Mutations in a minibinder against an ArsR family regulator

The target is an ArsR family DNA-binding transcriptional regulator from Rhodobacterales.

Target sequence: MTTRIDTAPEDTETDAVFAALAHTSRRRMLDHVRDTPGITVGALAAKFDTSRITVLNHLSVLTDAGLILSEKDGRTRKLFLNAAPMHAIQRRWIDAYGAYWAEQTLTLKDLAEAAFYSSNKDQTS

Starting binder sequence: SSEEELRSRVEAMLYIVAFLFREGLKEVEEETRGDPEAFRRELRRLIRQTIGWLRMIEEFVEAELAQ

Computed backbone of the complex, before any changes:
């Protein structure tokens, strides 16, 4: 009946995004689409040492997770990155840890100090 | 395995953090064009925010390891 207050209401959609991103080839495909908006499926597939069918299967997972938008242009399909699912996850992280972040004002200072000491420790060798 | 699943989830979370940083850097560059002091100030704020996102990943991992 009631989900926990610190749990986002759309955990199934979030799980799909994480599952889609849990594969190295899919992250690389997203990087290419990000860097070349409108890249065709053929051009994207040419960047990978695998079958076109394998690329299409990966694209299906990314499209189903909402991370890629596909538009037909004649005989080709053009691909665009959809950032909305990742921004939704960012918002959930902020909402879930809102009170936690307010308490962590000193922790940001502590992290900066820890990074400083860690850098100096590395320099002593 | 549960270790492999945790590793994969952390990799996905880190991908999102890197994406958010890259998008944030693009916004900083656009908003501070022609003003190097503003660029340095806003970049520092973005880095601090990114550290906060990495802290959230740490908290997730600690919670998973504690059950």
């Amino acid at each position: 009946m009631t989900t926990r207050i610190d749990t986002a209401p759309e955990d199934t959609e979030t799980d799909a995004v994480f599952a889609a991103l849990a594969h190295t080839s899919r992250r690389r495909m997203l990087d290419h689409v990000r860097d070349t908006p409108g890249i065709t499926v053929g051009a994207l597939a040419a960047k990978f040492d695998t079958s076109r069918i394998t690329v299409l299967n990966h694209l299906s997972v990314l499209t189903d997770a909402g991370l890629i938008l596909s538009e037909k242009d004649g005989r080709t399909r053009k691909l665009f990155l959809n950032a909305a699912p990742m921004h939704a996850i960012q918002r959930r992280w902020i909402d879930a840890y809102g009170a936690y972040w307010a308490e962590q004002t000193l922790t940001l200072k502590d992290l900066a100090e820890a990074a400083f000491y860690s850098s100096n420790k590395d320099q002593t060798s | 395995s549960s270790e492999e699943e945790l590793r994969s989830r952390v990799e996905a979370m880190l991908y999102i953090v890197a994406f958010l940083f890259r998008e944030g850097l693009k916004e900083v560059e656009e908003e501070t064009r022609g003003d190097p002091e503003a660029f340095r100030r806003e970049l520092r704020r973005l880095i601090r925010q990114t550290i906060g996102w990495l802290r959230m990943i740490e908290e997730f991992v600690e919670a998973e390891l504690a059950q």

Every structure and outcome here reflects a computed prediction of the interface, not a laboratory measurement.

The first mutant changes binder Leu20 to Arg, and the predicted outcome is a large loss against the starting design, the initial baseline. Leu20, in the first helix, rests against target Gln90, whereas the mutant cannot be placed reliably on the target. A long, charged side chain probably fits poorly here.

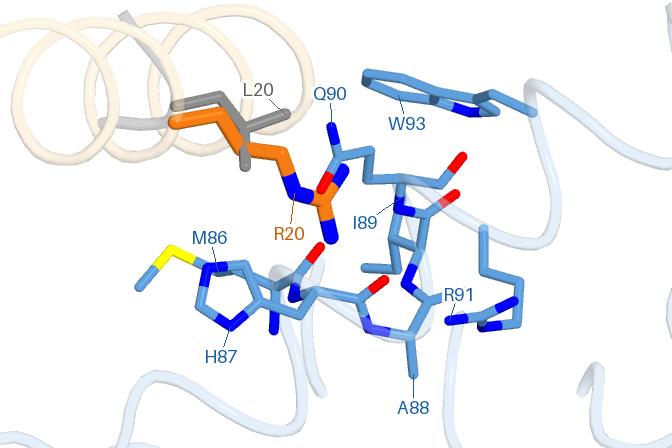
Leu20 to Arg, overlaid on the baseline pose, with the old side chain gray, the new one orange and target residues, including Met86, Gln90 and Trp93, blue. In every panel, a dashed line is a polar contact in that particular model; the discussion ignores those that don't recur across predictions.

For Arg9 to Met with Phe19 to Gln, both in the first helix, the computed result is a loss relative to the baseline. Position 9 still meets target Phe18. Phe19 covers target Leu81, Ala83 and Met86, but glutamine reaches only Met86, and the binder shifts. Lost hydrophobic coverage is a plausible cause, though neither mutation is tested alone.

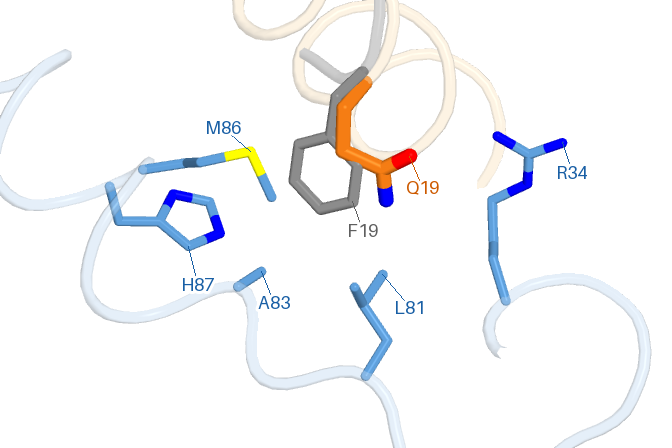
Phe19 to Gln, with target Leu81, Ala83 and Met86.

The Ser8 to Ala mutant is predicted to be a stronger binder and becomes the baseline. Serine, early in the first helix, only grazes target Ala22, while alanine settles against it. The target's methyl group probably suits a small nonpolar partner better than a hydroxyl.

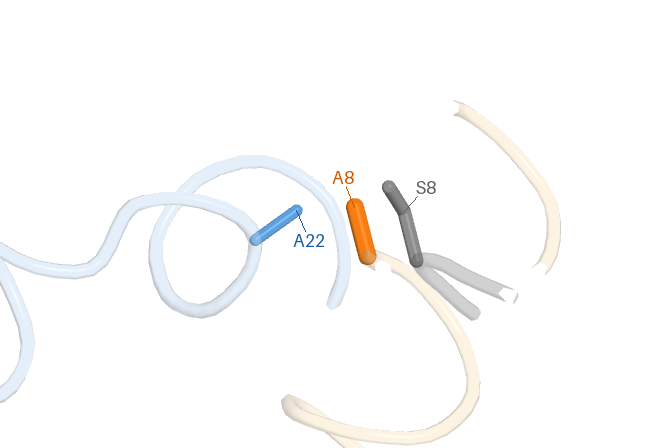
Ser8 to Ala, with target Ala22.

When binder Ala12 is changed to Gly, binding is expected to weaken. Alanine sits against target Leu21; glycine only brushes target Leu21, Ala22 and Arg27, and the binder moves. Removing the methyl group may leave a gap, and glycine's flexibility may also loosen the first helix.

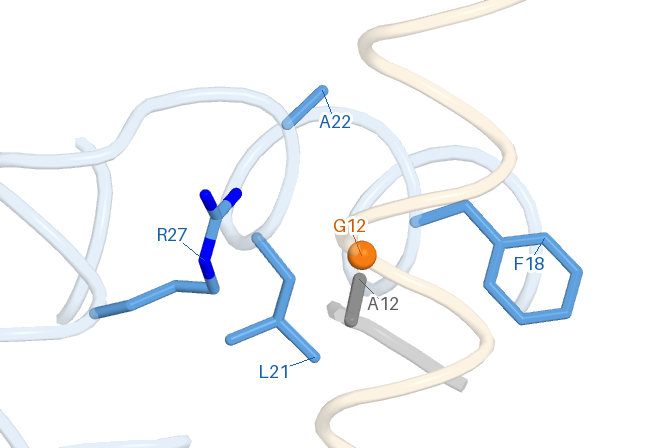
Ala12 to Gly, with target Phe18, Leu21, Ala22 and Arg27.

Given Tyr15 to Arg and Phe19 to His, the binder is predicted to bind far worse. Tyr15 lies against target Leu21, Arg27, Leu30 and Met86 and hydrogen bonds to Asp31, while Phe19, one turn along, covers the patch around target Leu81. No dependable complex emerges for the mutant. Putting charged or polar groups on these largely nonpolar surfaces is probably costly, but the two effects cannot be separated.

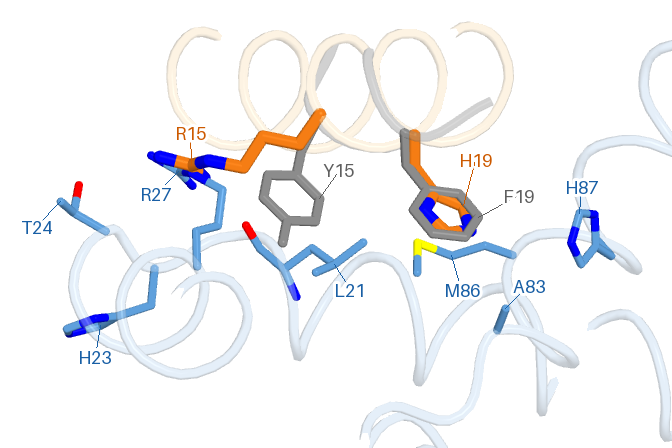
Tyr15 to Arg and Phe19 to His, overlaid on the baseline pose, with target Leu21, Arg27, Ala83 and Met86.

The modelled outcome of Arg9 to Gln with Phe19 to Leu is a large loss of binding. The baseline residues touch target Phe18 and the Leu81 patch respectively, and the mutant's placement is too uncertain to show new contacts. Leucine is hydrophobic, so position 19 may need the breadth of a ring as well, although Gln9 could be responsible instead.

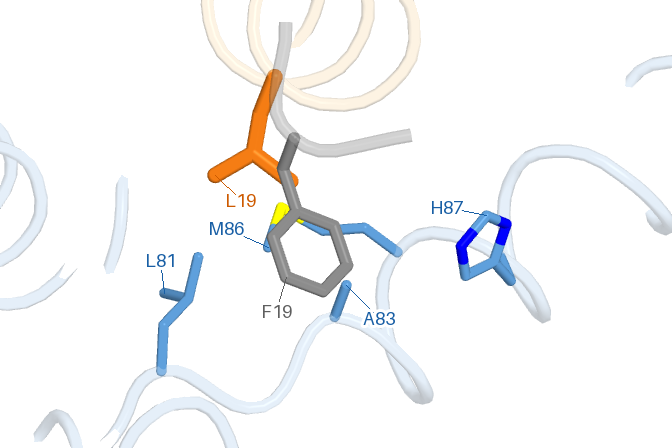
Phe19 to Leu, with target Leu81, Ala83 and Met86.

Changing binder Ile16 to Val improves predicted engagement, and the mutation joins Ala8 in the baseline. In the middle of the first helix, valine keeps isoleucine's contacts with target Phe18, Met86, Ile89 and Trp93 but gives up Leu21. Binder Arg9 gains a salt bridge to target Asp15, binder Ala12 reaches target Ala22, and binder Tyr15 trades packing against target Met86 for Asp31. Having one carbon fewer may let the helix seat more comfortably.

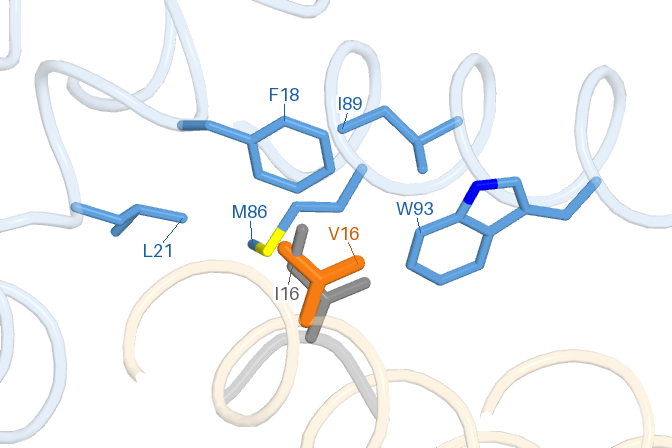
Ile16 to Val, with target Phe18, Leu21, Met86, Ile89 and Trp93.

For Arg9 to Tyr with Trp53 to Met, the computed result is a gain over the baseline, and both are carried forward. Tyrosine replaces the salt bridge to target Asp15 with a hydrogen bond and still meets target Phe18, which may favor an aromatic neighbor. Met53, in the second helix, touches target Gln90 and Trp93 just as tryptophan does. Packing also rearranges nearby: target Trp93 gains binder Met13 and loses Val16, Val17 and Leu20, while binder Phe19 reaches target Arg34 and binder Leu20 reaches target Met86. Either mutation, or both, could supply the benefit.

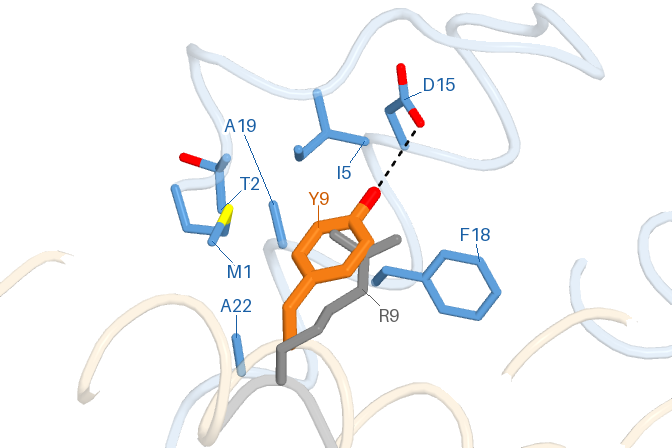
Arg9 to Tyr, with target Asp15 and Phe18.

The mutant combining Ala12 to Leu and Met13 to Gln is predicted to be a much weaker binder. Ala12 nestles among target Phe18, Leu21 and Ala22, and Met13 bridges target Phe18 and Trp93. The mutant has no credible bound arrangement. Leucine may crowd a tight space, glutamine may be too polar for the two rings, or both.

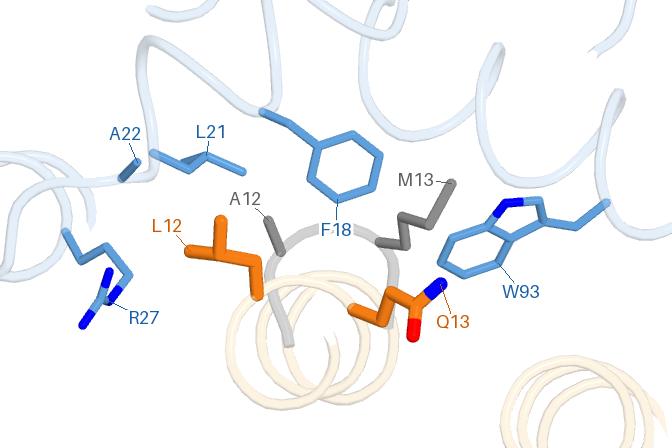
Ala12 to Leu and Met13 to Gln, with target Phe18, Leu21, Ala22 and Trp93.

When binder Tyr15 is changed to Gln, binding is expected to weaken sharply. Tyrosine spans target Leu21, Arg27, Leu30 and Asp31, hydrogen bonding to the last, and without it the binder's position becomes uncertain. Glutamine can also form hydrogen bonds, so the ring's reach and packing surface are probably what it lacks.

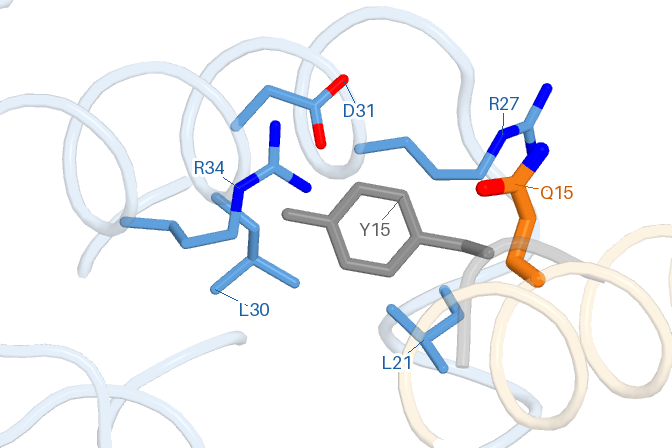
Tyr15 to Gln, with target Leu21, Arg27, Leu30 and Asp31.

Given Glu5 to Pro, the binder is predicted to bind worse. Neither residue touches the target consistently, so direct contacts do not explain the result. Proline may disturb the start of the first helix, and a distant hydrogen bond from binder Glu23 to target His87 disappears.

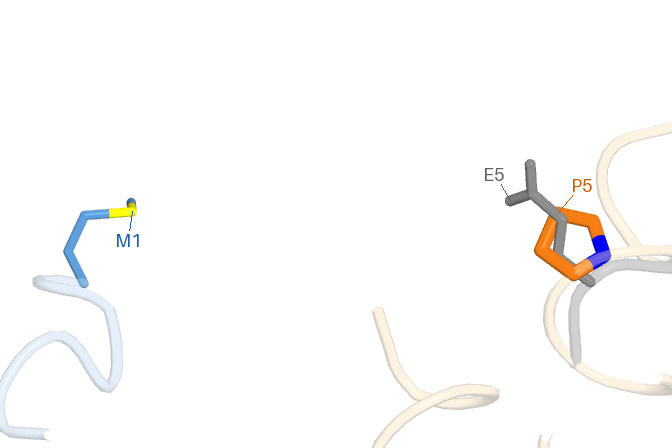
Glu5 to Pro, with target Met1.

The modelled outcome of Arg55 to Tyr is no real change in binding, and the baseline keeps arginine. Arg55, in the second helix, has no stable partner on the target, whereas tyrosine leans against target Tyr97 and Tyr100. Added aromatic contact does not necessarily make a better design.

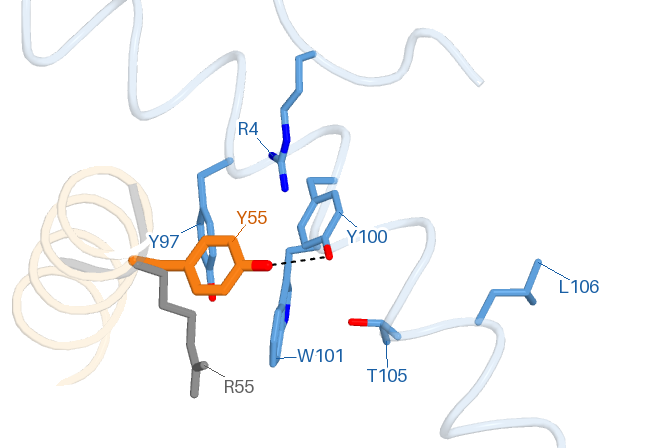
Arg55 to Tyr, with target Tyr97, Tyr100 and Trp101.

Ala12 to Val with Gln49 to Thr brings a large loss in predicted engagement. Valine touches the same target residues as alanine, Phe18, Leu21 and Ala22, and position 49 in the second helix only skims target Gln90 either way. Binder Tyr15 and Arg22 gain contacts, but Tyr9 loses its hydrogen bond to target Asp15, Val16 leaves target Phe18 and Phe19 leaves target Arg34. The branched valine may push its neighbors out of place, though an effect of Thr49 cannot be excluded.

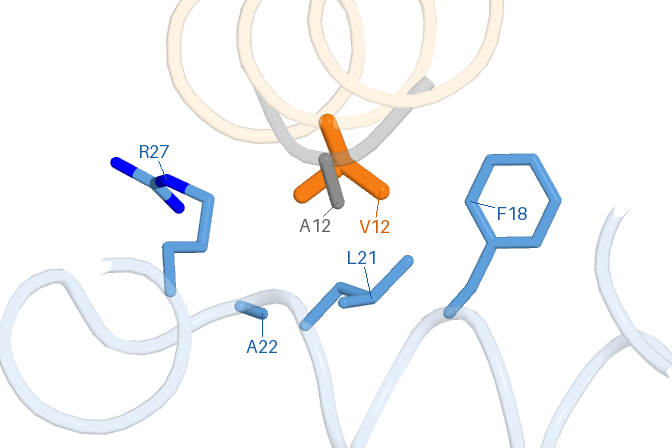
Ala12 to Val, with target Phe18, Leu21 and Ala22.

For Met56 to Ala, the computed result is a loss against the baseline. Methionine extends from the second helix to target Trp93 and Tyr97, while alanine reaches only Trp93. The binder shifts, bringing its Val17 onto Trp93 but separating its Phe19 from target Arg34 and breaking its Glu23 hydrogen bond to target His87. A long nonpolar side chain seems to help brace this side of the interface.

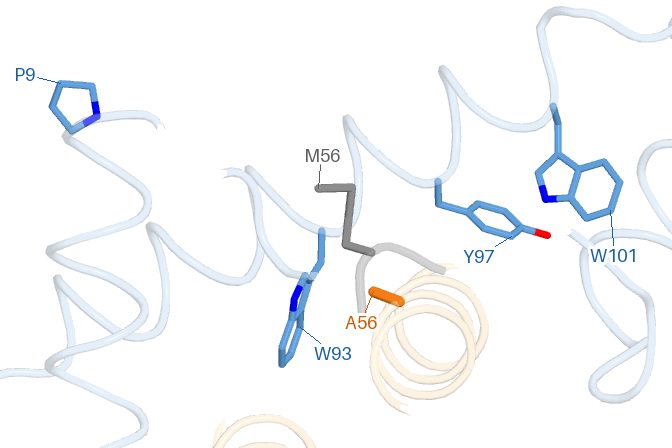
Met56 to Ala, with target Trp93 and Tyr97.

The mutant combining Tyr9 to Lys and Leu20 to Gln is predicted to be a far weaker binder. Lysine stays against target Phe18 but lacks the hydrogen bond to target Asp15. Glutamine keeps leucine's contacts with target Met86, His87 and Gln90 and adds a hydrogen bond to the Met86 backbone. Even so, the binder moves, again losing its links to target Arg34 and His87. Burying a polar amide may cost more than the new bond returns, but losing Tyr9 may matter as much.

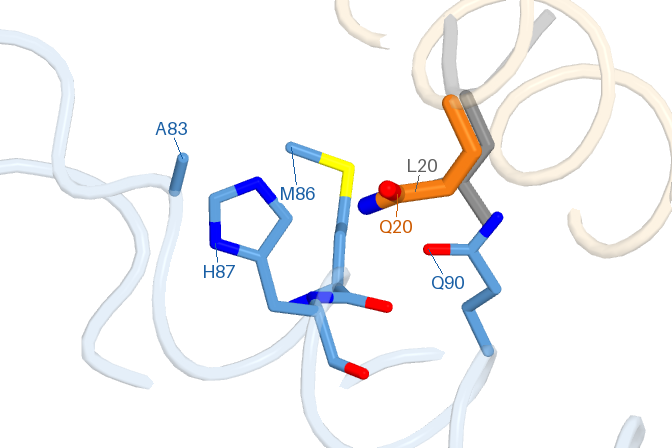
Leu20 to Gln, with target Met86, His87 and Gln90.

When binder Ala12 is changed to Glu, binding is expected to weaken greatly. Alanine fits among target Phe18, Leu21 and Ala22, while the mutant finds no convincing way to dock. Glutamate is probably both too large and too polar for this nonpolar hollow.

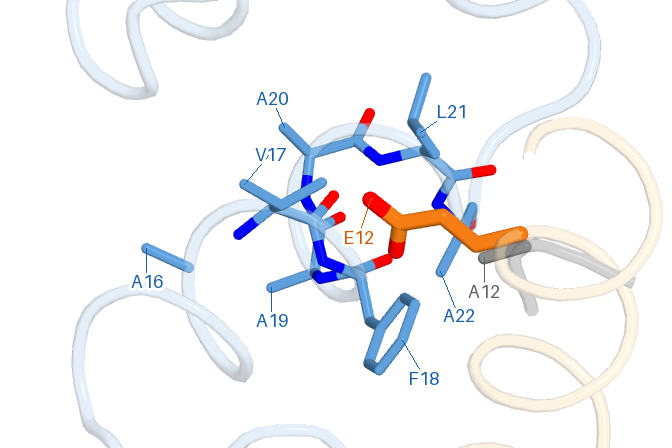
Ala12 to Glu, overlaid on the baseline pose, with target Phe18, Leu21 and Ala22.

The best design carries Ser8 to Ala, Arg9 to Tyr, Ile16 to Val and Trp53 to Met. It is predicted to bind far better than the starting design, and its interface is modelled with confidence.

Final binder sequence: SSEEELRAYVEAMLYVVAFLFREGLKEVEEETRGDPEAFRRELRRLIRQTIGMLRMIEEFVEAELAQ

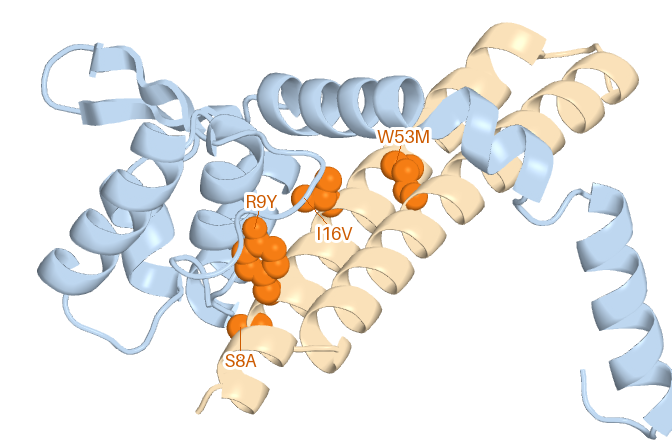
The final complex, with the target pale blue, the binder pale orange and the side chains that differ from the start as orange spheres.

The predictions favor a binder whose first helix presents a closely fitted, mostly nonpolar face. Around target Phe18, Leu21 and Ala22, that means alanine at binder positions 8 and 12 and valine rather than isoleucine at 16. Position 12 looks especially restrictive: glycine does worse, and every mutant with a larger residue does far worse, although only glutamate is tested alone. Binder Tyr15 is strongly favored for its packing and its hydrogen bond to target Asp31. Binder Leu20 suits the surface around target Met86 and Gln90, while the case for keeping Met13 and Phe19 rests on paired mutations.

Binder Tyr9, facing target Asp15 and Phe18, is favored together with Met53, and binder Met56 supplies the length to reach target Trp93 and Tyr97. The final model also has salt bridges from binder Glu11 and Glu64 to target Arg27 and Arg4 respectively, and a hydrogen bond from binder Glu23 to target His87, none tested directly. The predictions argue against bulk at position 12, losing the rings at 15 and 19, charged or polar replacements along the central nonpolar face, trimming position 56 to alanine, and proline near the start of the first helix.